Biochemist: This site on adrenal ferredoxin is crowded with carboxylates, which are costly to take out of water. How does a nanobody cover such a surface?

The target sequence is: SSSEDKITVHFINRDGETLTTKGKVGDSLLDVVVENNLDIDGFGACEGTLACSTCHLIFEDHVYEKLDAITDEENDMLDLAYGLTDRSRLGCQICLTKSMDNMTVRVPETVADARQSIDVGKSS

The starting nanobody is: EVQLVESGGGVVQPGGSLRLSCAASGFTFSEYRMAWYRQAAGIERELIASIRADGIAVYVDSVKGRFTISRDNSENTMYLQMNSLRAEDTGLYYCARQEKGRLRAAYWGQGTLVTVSS

Structural biologist: Every structure and binding outcome here is computed rather than measured. Numbering is sequential along each chain, with no antibody scheme. Each step is compared with the reference, meaning the best design so far.

Biochemist: Are the binder replacements S50G, R102G and R104K together expected to increase affinity?

Structural biologist: No, a large decrease is expected. In the reference, binder Ser50 hydrogen-bonds to target Asp79, Arg102 to the backbone of target Tyr64 and Glu65, and Arg104 rests against target Asp86. Glycine cannot supply those side-chain bonds, but the variant has no reliable placement, and no single replacement can be blamed.

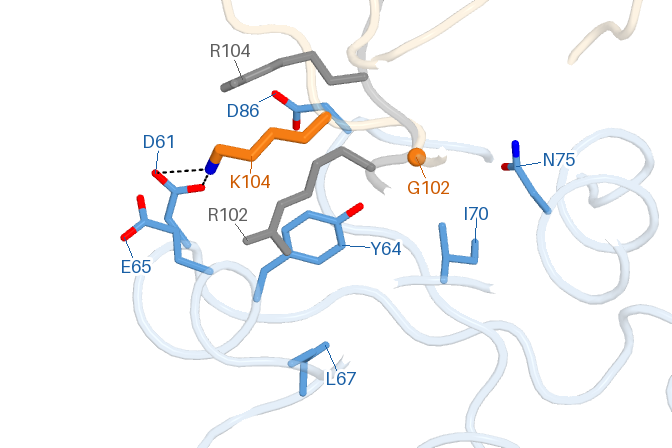
R102G and R104K near target Tyr64, Glu65 and Asp86, with old side chains gray, new ones orange and target residues blue. In every panel, a dashed line is a polar contact in that particular model; the text follows the consensus of the predictions, so the two can differ.

Biochemist: Compared with the reference, does R33L improve binding?

Structural biologist: No, predicted binding declines sharply. Arg33, in the binder's CDR1, forms salt bridges with target Asp72, Asp76 and Asp79, bonds to the Asp72 backbone and lies against Asn75. With leucine, no dependable complex emerges, probably because a hydrocarbon offers those carboxylates neither charge nor hydrogen bonds.

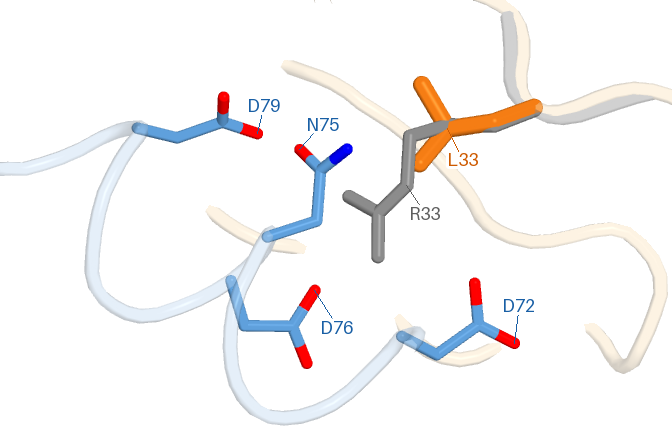
R33L overlaid on the reference pose, beside target Asp72, Asp76 and Asp79.

Biochemist: Would skipping the combination of R33K, R52P and V58Y mean missing a better binder?

Structural biologist: No, it is predicted to bind far worse. Besides Arg33, it alters two CDR2 residues: Arg52, which pairs with target Asp76, and Val58, which touches target Asp76 and Leu80. The new contacts are uncertain. Lysine's shorter reach, proline's rigidity and lack of charge, or tyrosine's bulk could each contribute.

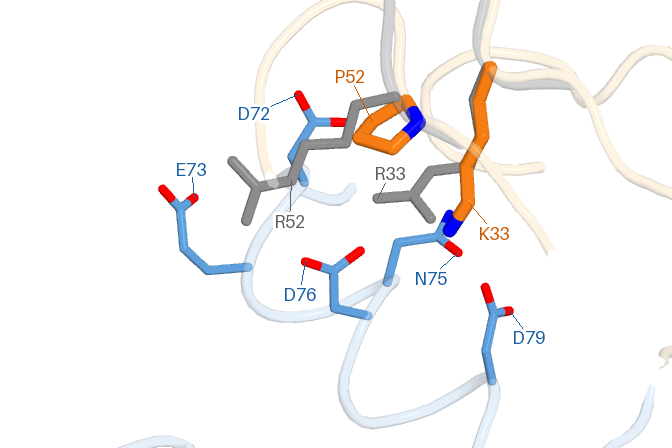
R33K and R52P overlaid on the reference pose, near target Asp72, Asp76 and Asp79.

Biochemist: Would you keep E99R or drop it?

Structural biologist: Drop it; modelled binding suffers greatly. Glu99, in the binder's CDR3, has no persistent target contact, and the arginine variant cannot be placed with confidence, so contacts don't explain the loss. Adding positive charge is evidently not enough, even against an acidic site.

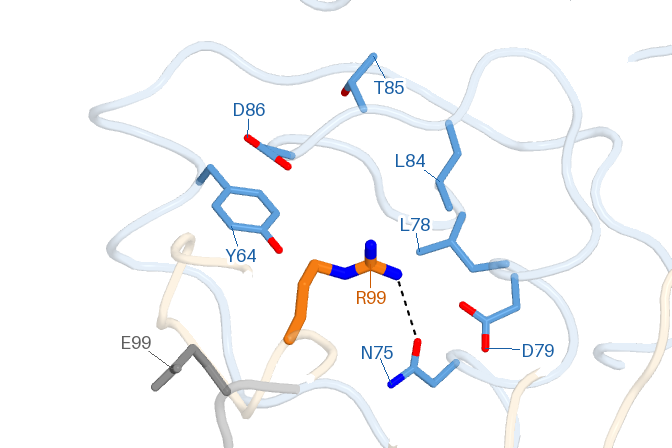
E99R with target Asn75, Leu78, Asp79 and Asp86.

Biochemist: Is V58A expected to raise affinity?

Structural biologist: No, a large drop is expected. Binder Val58 sits against target Asp76 and Leu80, while the alanine variant finds no convincing binding position. A lone methyl group may be too small to cover that patch.

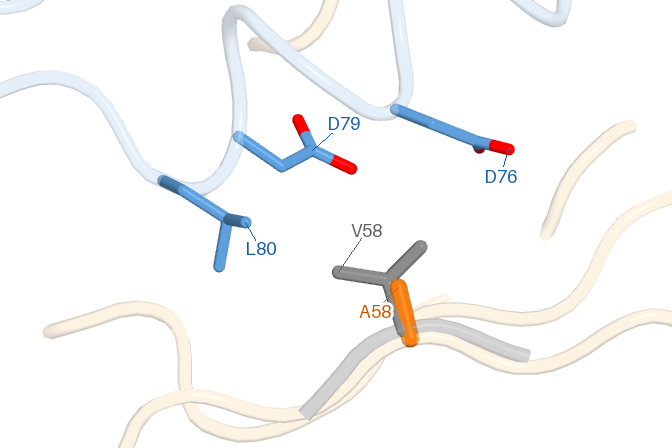
V58A overlaid on the reference pose, beside target Asp76 and Leu80.

Biochemist: Does L103V bind better than the reference, which is still the starting design?

Structural biologist: Yes, predicted binding improves, and this becomes the reference. Binder Leu103, in CDR3, bonds through its backbone to target Tyr64 and touches target Leu78, Leu84 and Ser88. Valine retains only the backbone bond and the Leu84 contact, so the contacts don't explain the gain. A shorter side chain may simply fit more easily.

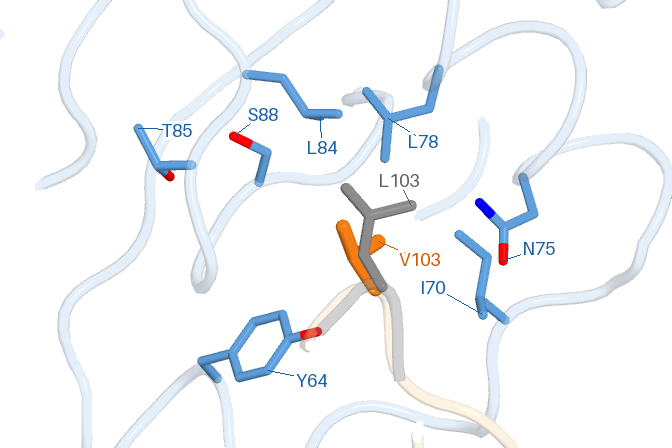
L103V among target Tyr64, Leu78, Leu84 and Ser88.

Biochemist: If I pass over V58I, do I miss a better binder?

Structural biologist: No, computed binding declines. Isoleucine touches target Asp76 and Leu80 just as valine does. Elsewhere, binder Arg33 even gains hydrogen bonds to target Asn75 and the Asp72 backbone, and binder Arg104 meets target Tyr64. None of that accounts for the decline, though taken with alanine, it suggests a narrow size preference.

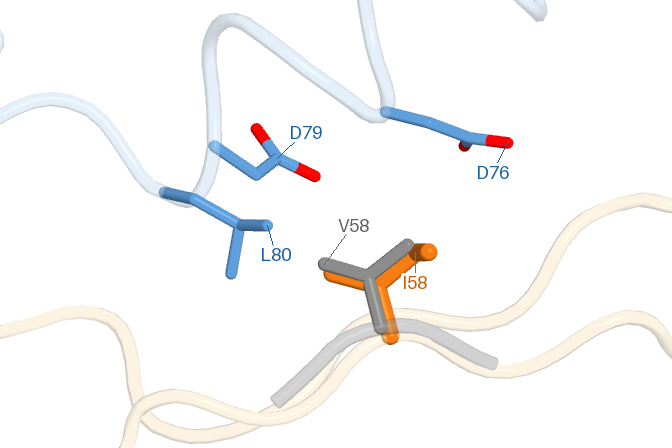
V58I beside target Asp76, Asp79 and Leu80.

Biochemist: Should R52F stay or go?

Structural biologist: It goes; predicted binding suffers badly. Binder Arg52 lies along target Asp72 and forms a salt bridge with Asp76. The phenylalanine variant has no trustworthy pose. Its ring offers bulk without charge, which is probably a poor match for two carboxylates.

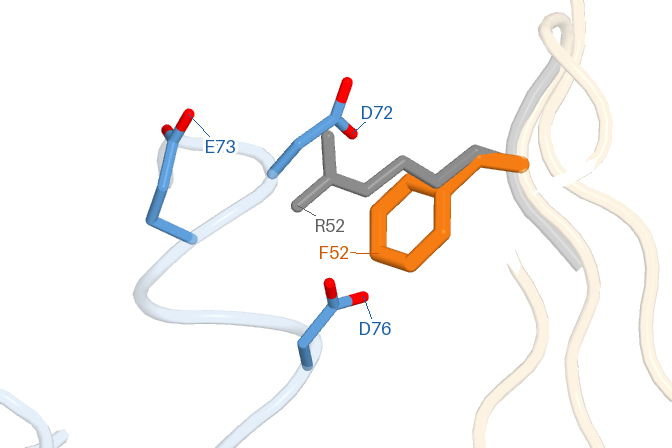
R52F overlaid on the reference pose, near target Asp72, Glu73 and Asp76.

Biochemist: Should I expect higher affinity from R33T, S50D and R104L together?

Structural biologist: No, expect much lower affinity. In the reference, binder Arg33 engages three target aspartates, Ser50 bonds to target Asp79, and Arg104 pairs with target Glu65 and touches Asp86. The variant's binding geometry is unresolved. Removing two positive charges and putting a negative one beside Asp79 plausibly spoils the charge match, though the effects cannot be separated.

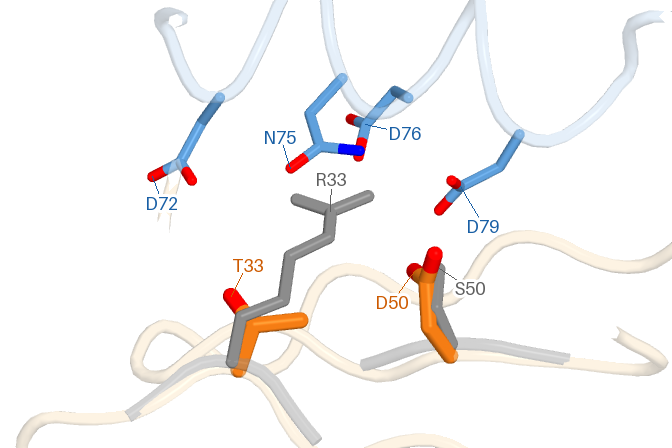
R33T and S50D overlaid on the reference pose, with target Asp72, Asp76 and Asp79.

Biochemist: Against the reference, does the version with Q98R, R102K and V103N bind better?

Structural biologist: Yes, modelled binding improves, and all three CDR3 replacements enter the reference. Binder Arg98 keeps the hydrogen bond that glutamine makes to target Asn75 and adds a salt bridge with Asp79. Binder Lys102 still touches target Tyr64, but trades a bond to the Glu65 backbone for a salt bridge with its side chain.

Binder Asn103 keeps its backbone bond to target Tyr64 and adds another hydrogen bond to that residue, plus one to the backbone of target Ser88. It touches target Leu78 instead of Leu84. Elsewhere, binder Arg33 gains a bond to the target's Asp72 backbone, and binder Arg104 a contact with Tyr64. Better polar pairing probably helps, but no replacement can take individual credit.

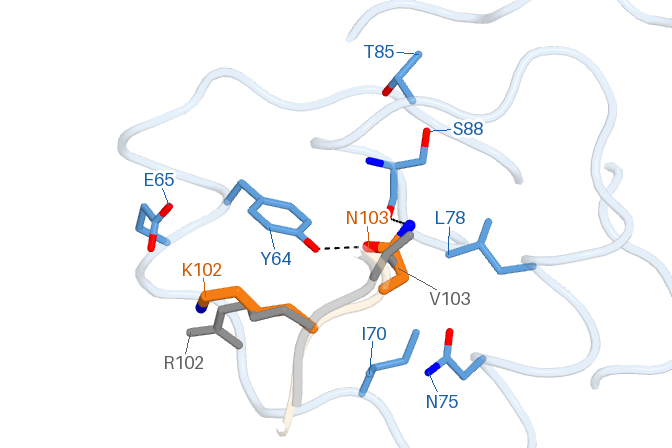
V103N and R102K among target Tyr64, Glu65, Leu78 and Ser88.

Biochemist: Would leaving out the variant with R52Q, R98G and K102R cost me a better binder?

Structural biologist: No, predicted binding falls steeply. The binder's Arg52, Arg98 and Lys102 form salt bridges with target Asp76, Asp79 and Glu65, respectively, and the variant yields no credible complex. Glutamine and glycine remove two of those charges, a likely cause, although this step isolates neither.

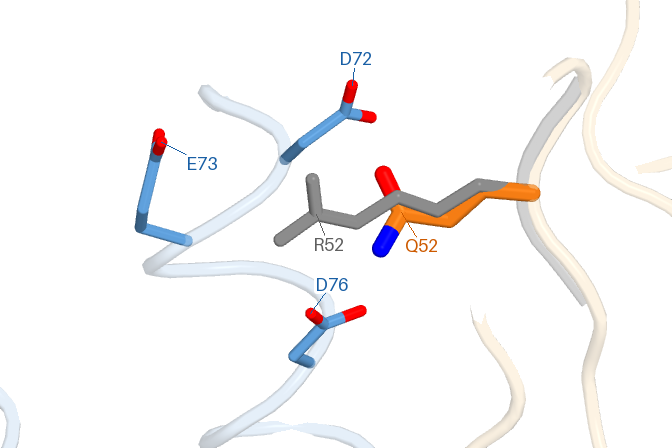
R52Q overlaid on the reference pose, beside target Asp72, Glu73 and Asp76.

Biochemist: Would you keep or drop G101L?

Structural biologist: Drop it; computed binding suffers. Binder Gly101, in CDR3, makes a backbone-to-backbone hydrogen bond with target Ile70. Leucine preserves it and adds contact with target Ala69, so no lost contact explains the result. Perhaps the loop prefers a shape that glycine adopts more easily.

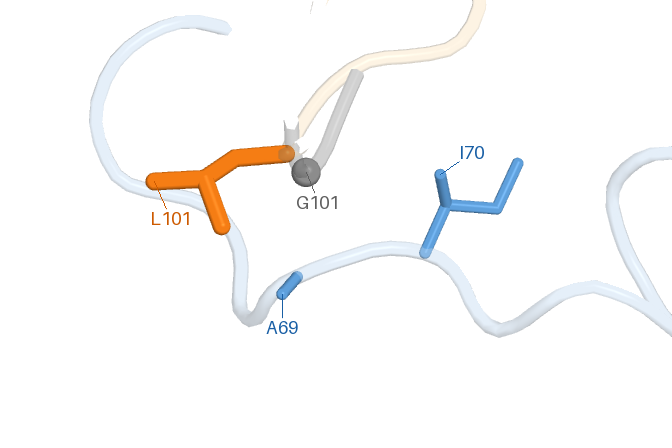
G101L beside target Ala69 and Ile70.

Biochemist: Is R52E expected to strengthen binding?

Structural biologist: No, a large decrease is expected. Binder Arg52 touches target Asp72 and pairs with Asp76, and both would likely repel glutamate. No clear bound arrangement emerges. Since neutral phenylalanine also fares badly, this position seems to need the positive charge.

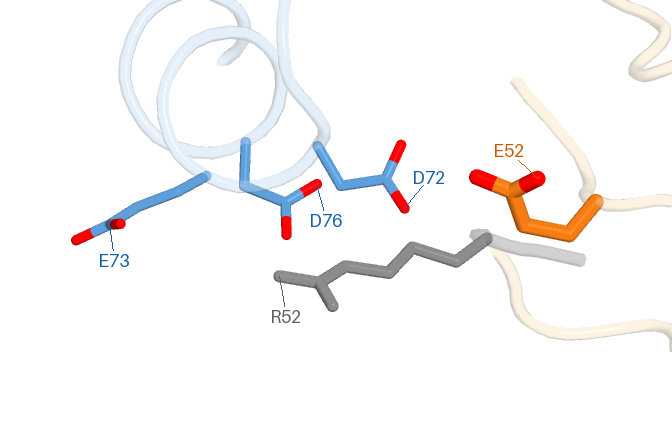
R52E near target Asp72, Glu73 and Asp76.

Biochemist: Does S50N improve on the reference?

Structural biologist: No, predicted binding declines. At this CDR2 position, asparagine hydrogen-bonds to target Asp79 as serine does, and binder Asn103 gains contact with target Ile70. However, binder Arg33 loses its salt bridge with Asp79. The larger amide may disturb how neighboring side chains share that carboxylate.

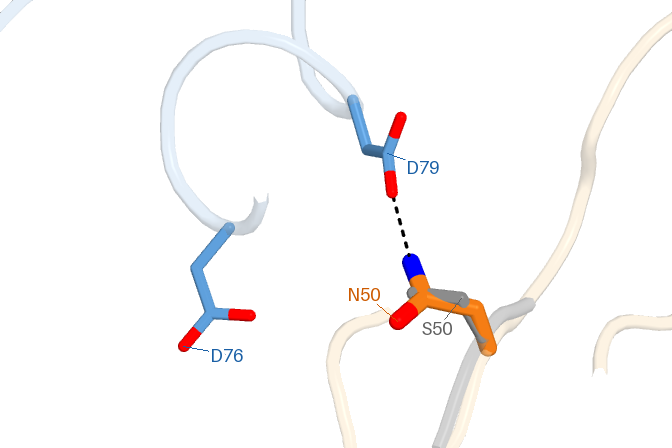
S50N beside target Asp76 and Asp79.

Biochemist: If I set R33N aside, am I missing a better binder?

Structural biologist: No, modelled binding is far weaker. Binder Asn33 makes only a hydrogen bond to target Asp72, giving up arginine's salt bridges to Asp72, Asp76 and Asp79 and its contact with Asn75. Polarity alone apparently cannot substitute for reach and charge.

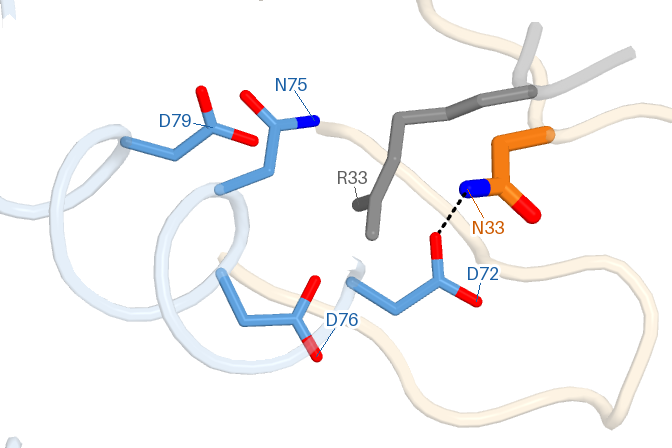
R33N with target Asp72, Asn75, Asp76 and Asp79.

Biochemist: Which design comes out best overall?

Structural biologist: The one carrying Q98R, R102K and L103N relative to the start. It is predicted to bind far better than the starting nanobody, with moderate confidence in the interface.

Its sequence is: EVQLVESGGGVVQPGGSLRLSCAASGFTFSEYRMAWYRQAAGIERELIASIRADGIAVYVDSVKGRFTISRDNSENTMYLQMNSLRAEDTGLYYCARREKGKNRAAYWGQGTLVTVSS

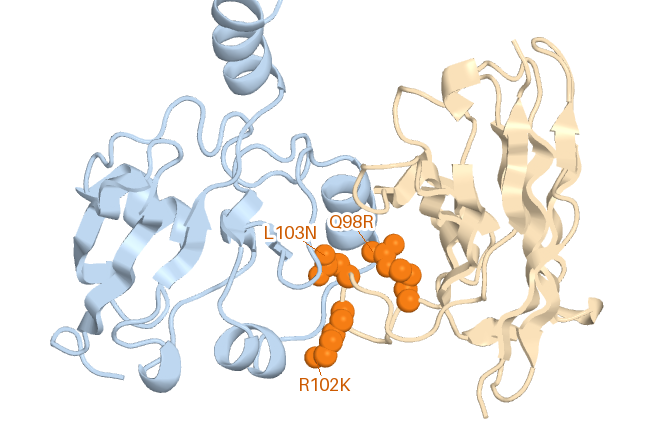
The whole final complex, with the target pale blue, the binder pale orange and side chains that differ from the start as orange spheres.

Biochemist: So what does this target want from a binder?

Structural biologist: The predictions favor positive side chains placed where they reach its carboxylates. Binder Arg33 and Arg52, facing the helix that bears target Asp72, Asp76 and Asp79, have the clearest support. Binder Arg98 toward Asp79, Lys102 toward target Glu65 and a compact, hydrogen-bonding Asn103 are favored as a group. Binder Arg104 also pairs with Glu65, and framework Leu47 rests against Asp79, though neither is examined alone.

Around those charges, the predictions favor a close fit on the binder: a small hydroxyl at 50, valine at 58 and glycine at 101. They argue against neutral or acidic residues at 33 and 52, arginine in place of Glu99, resizing Val58, and extra bulk at 50 or 101, even when it adds a contact.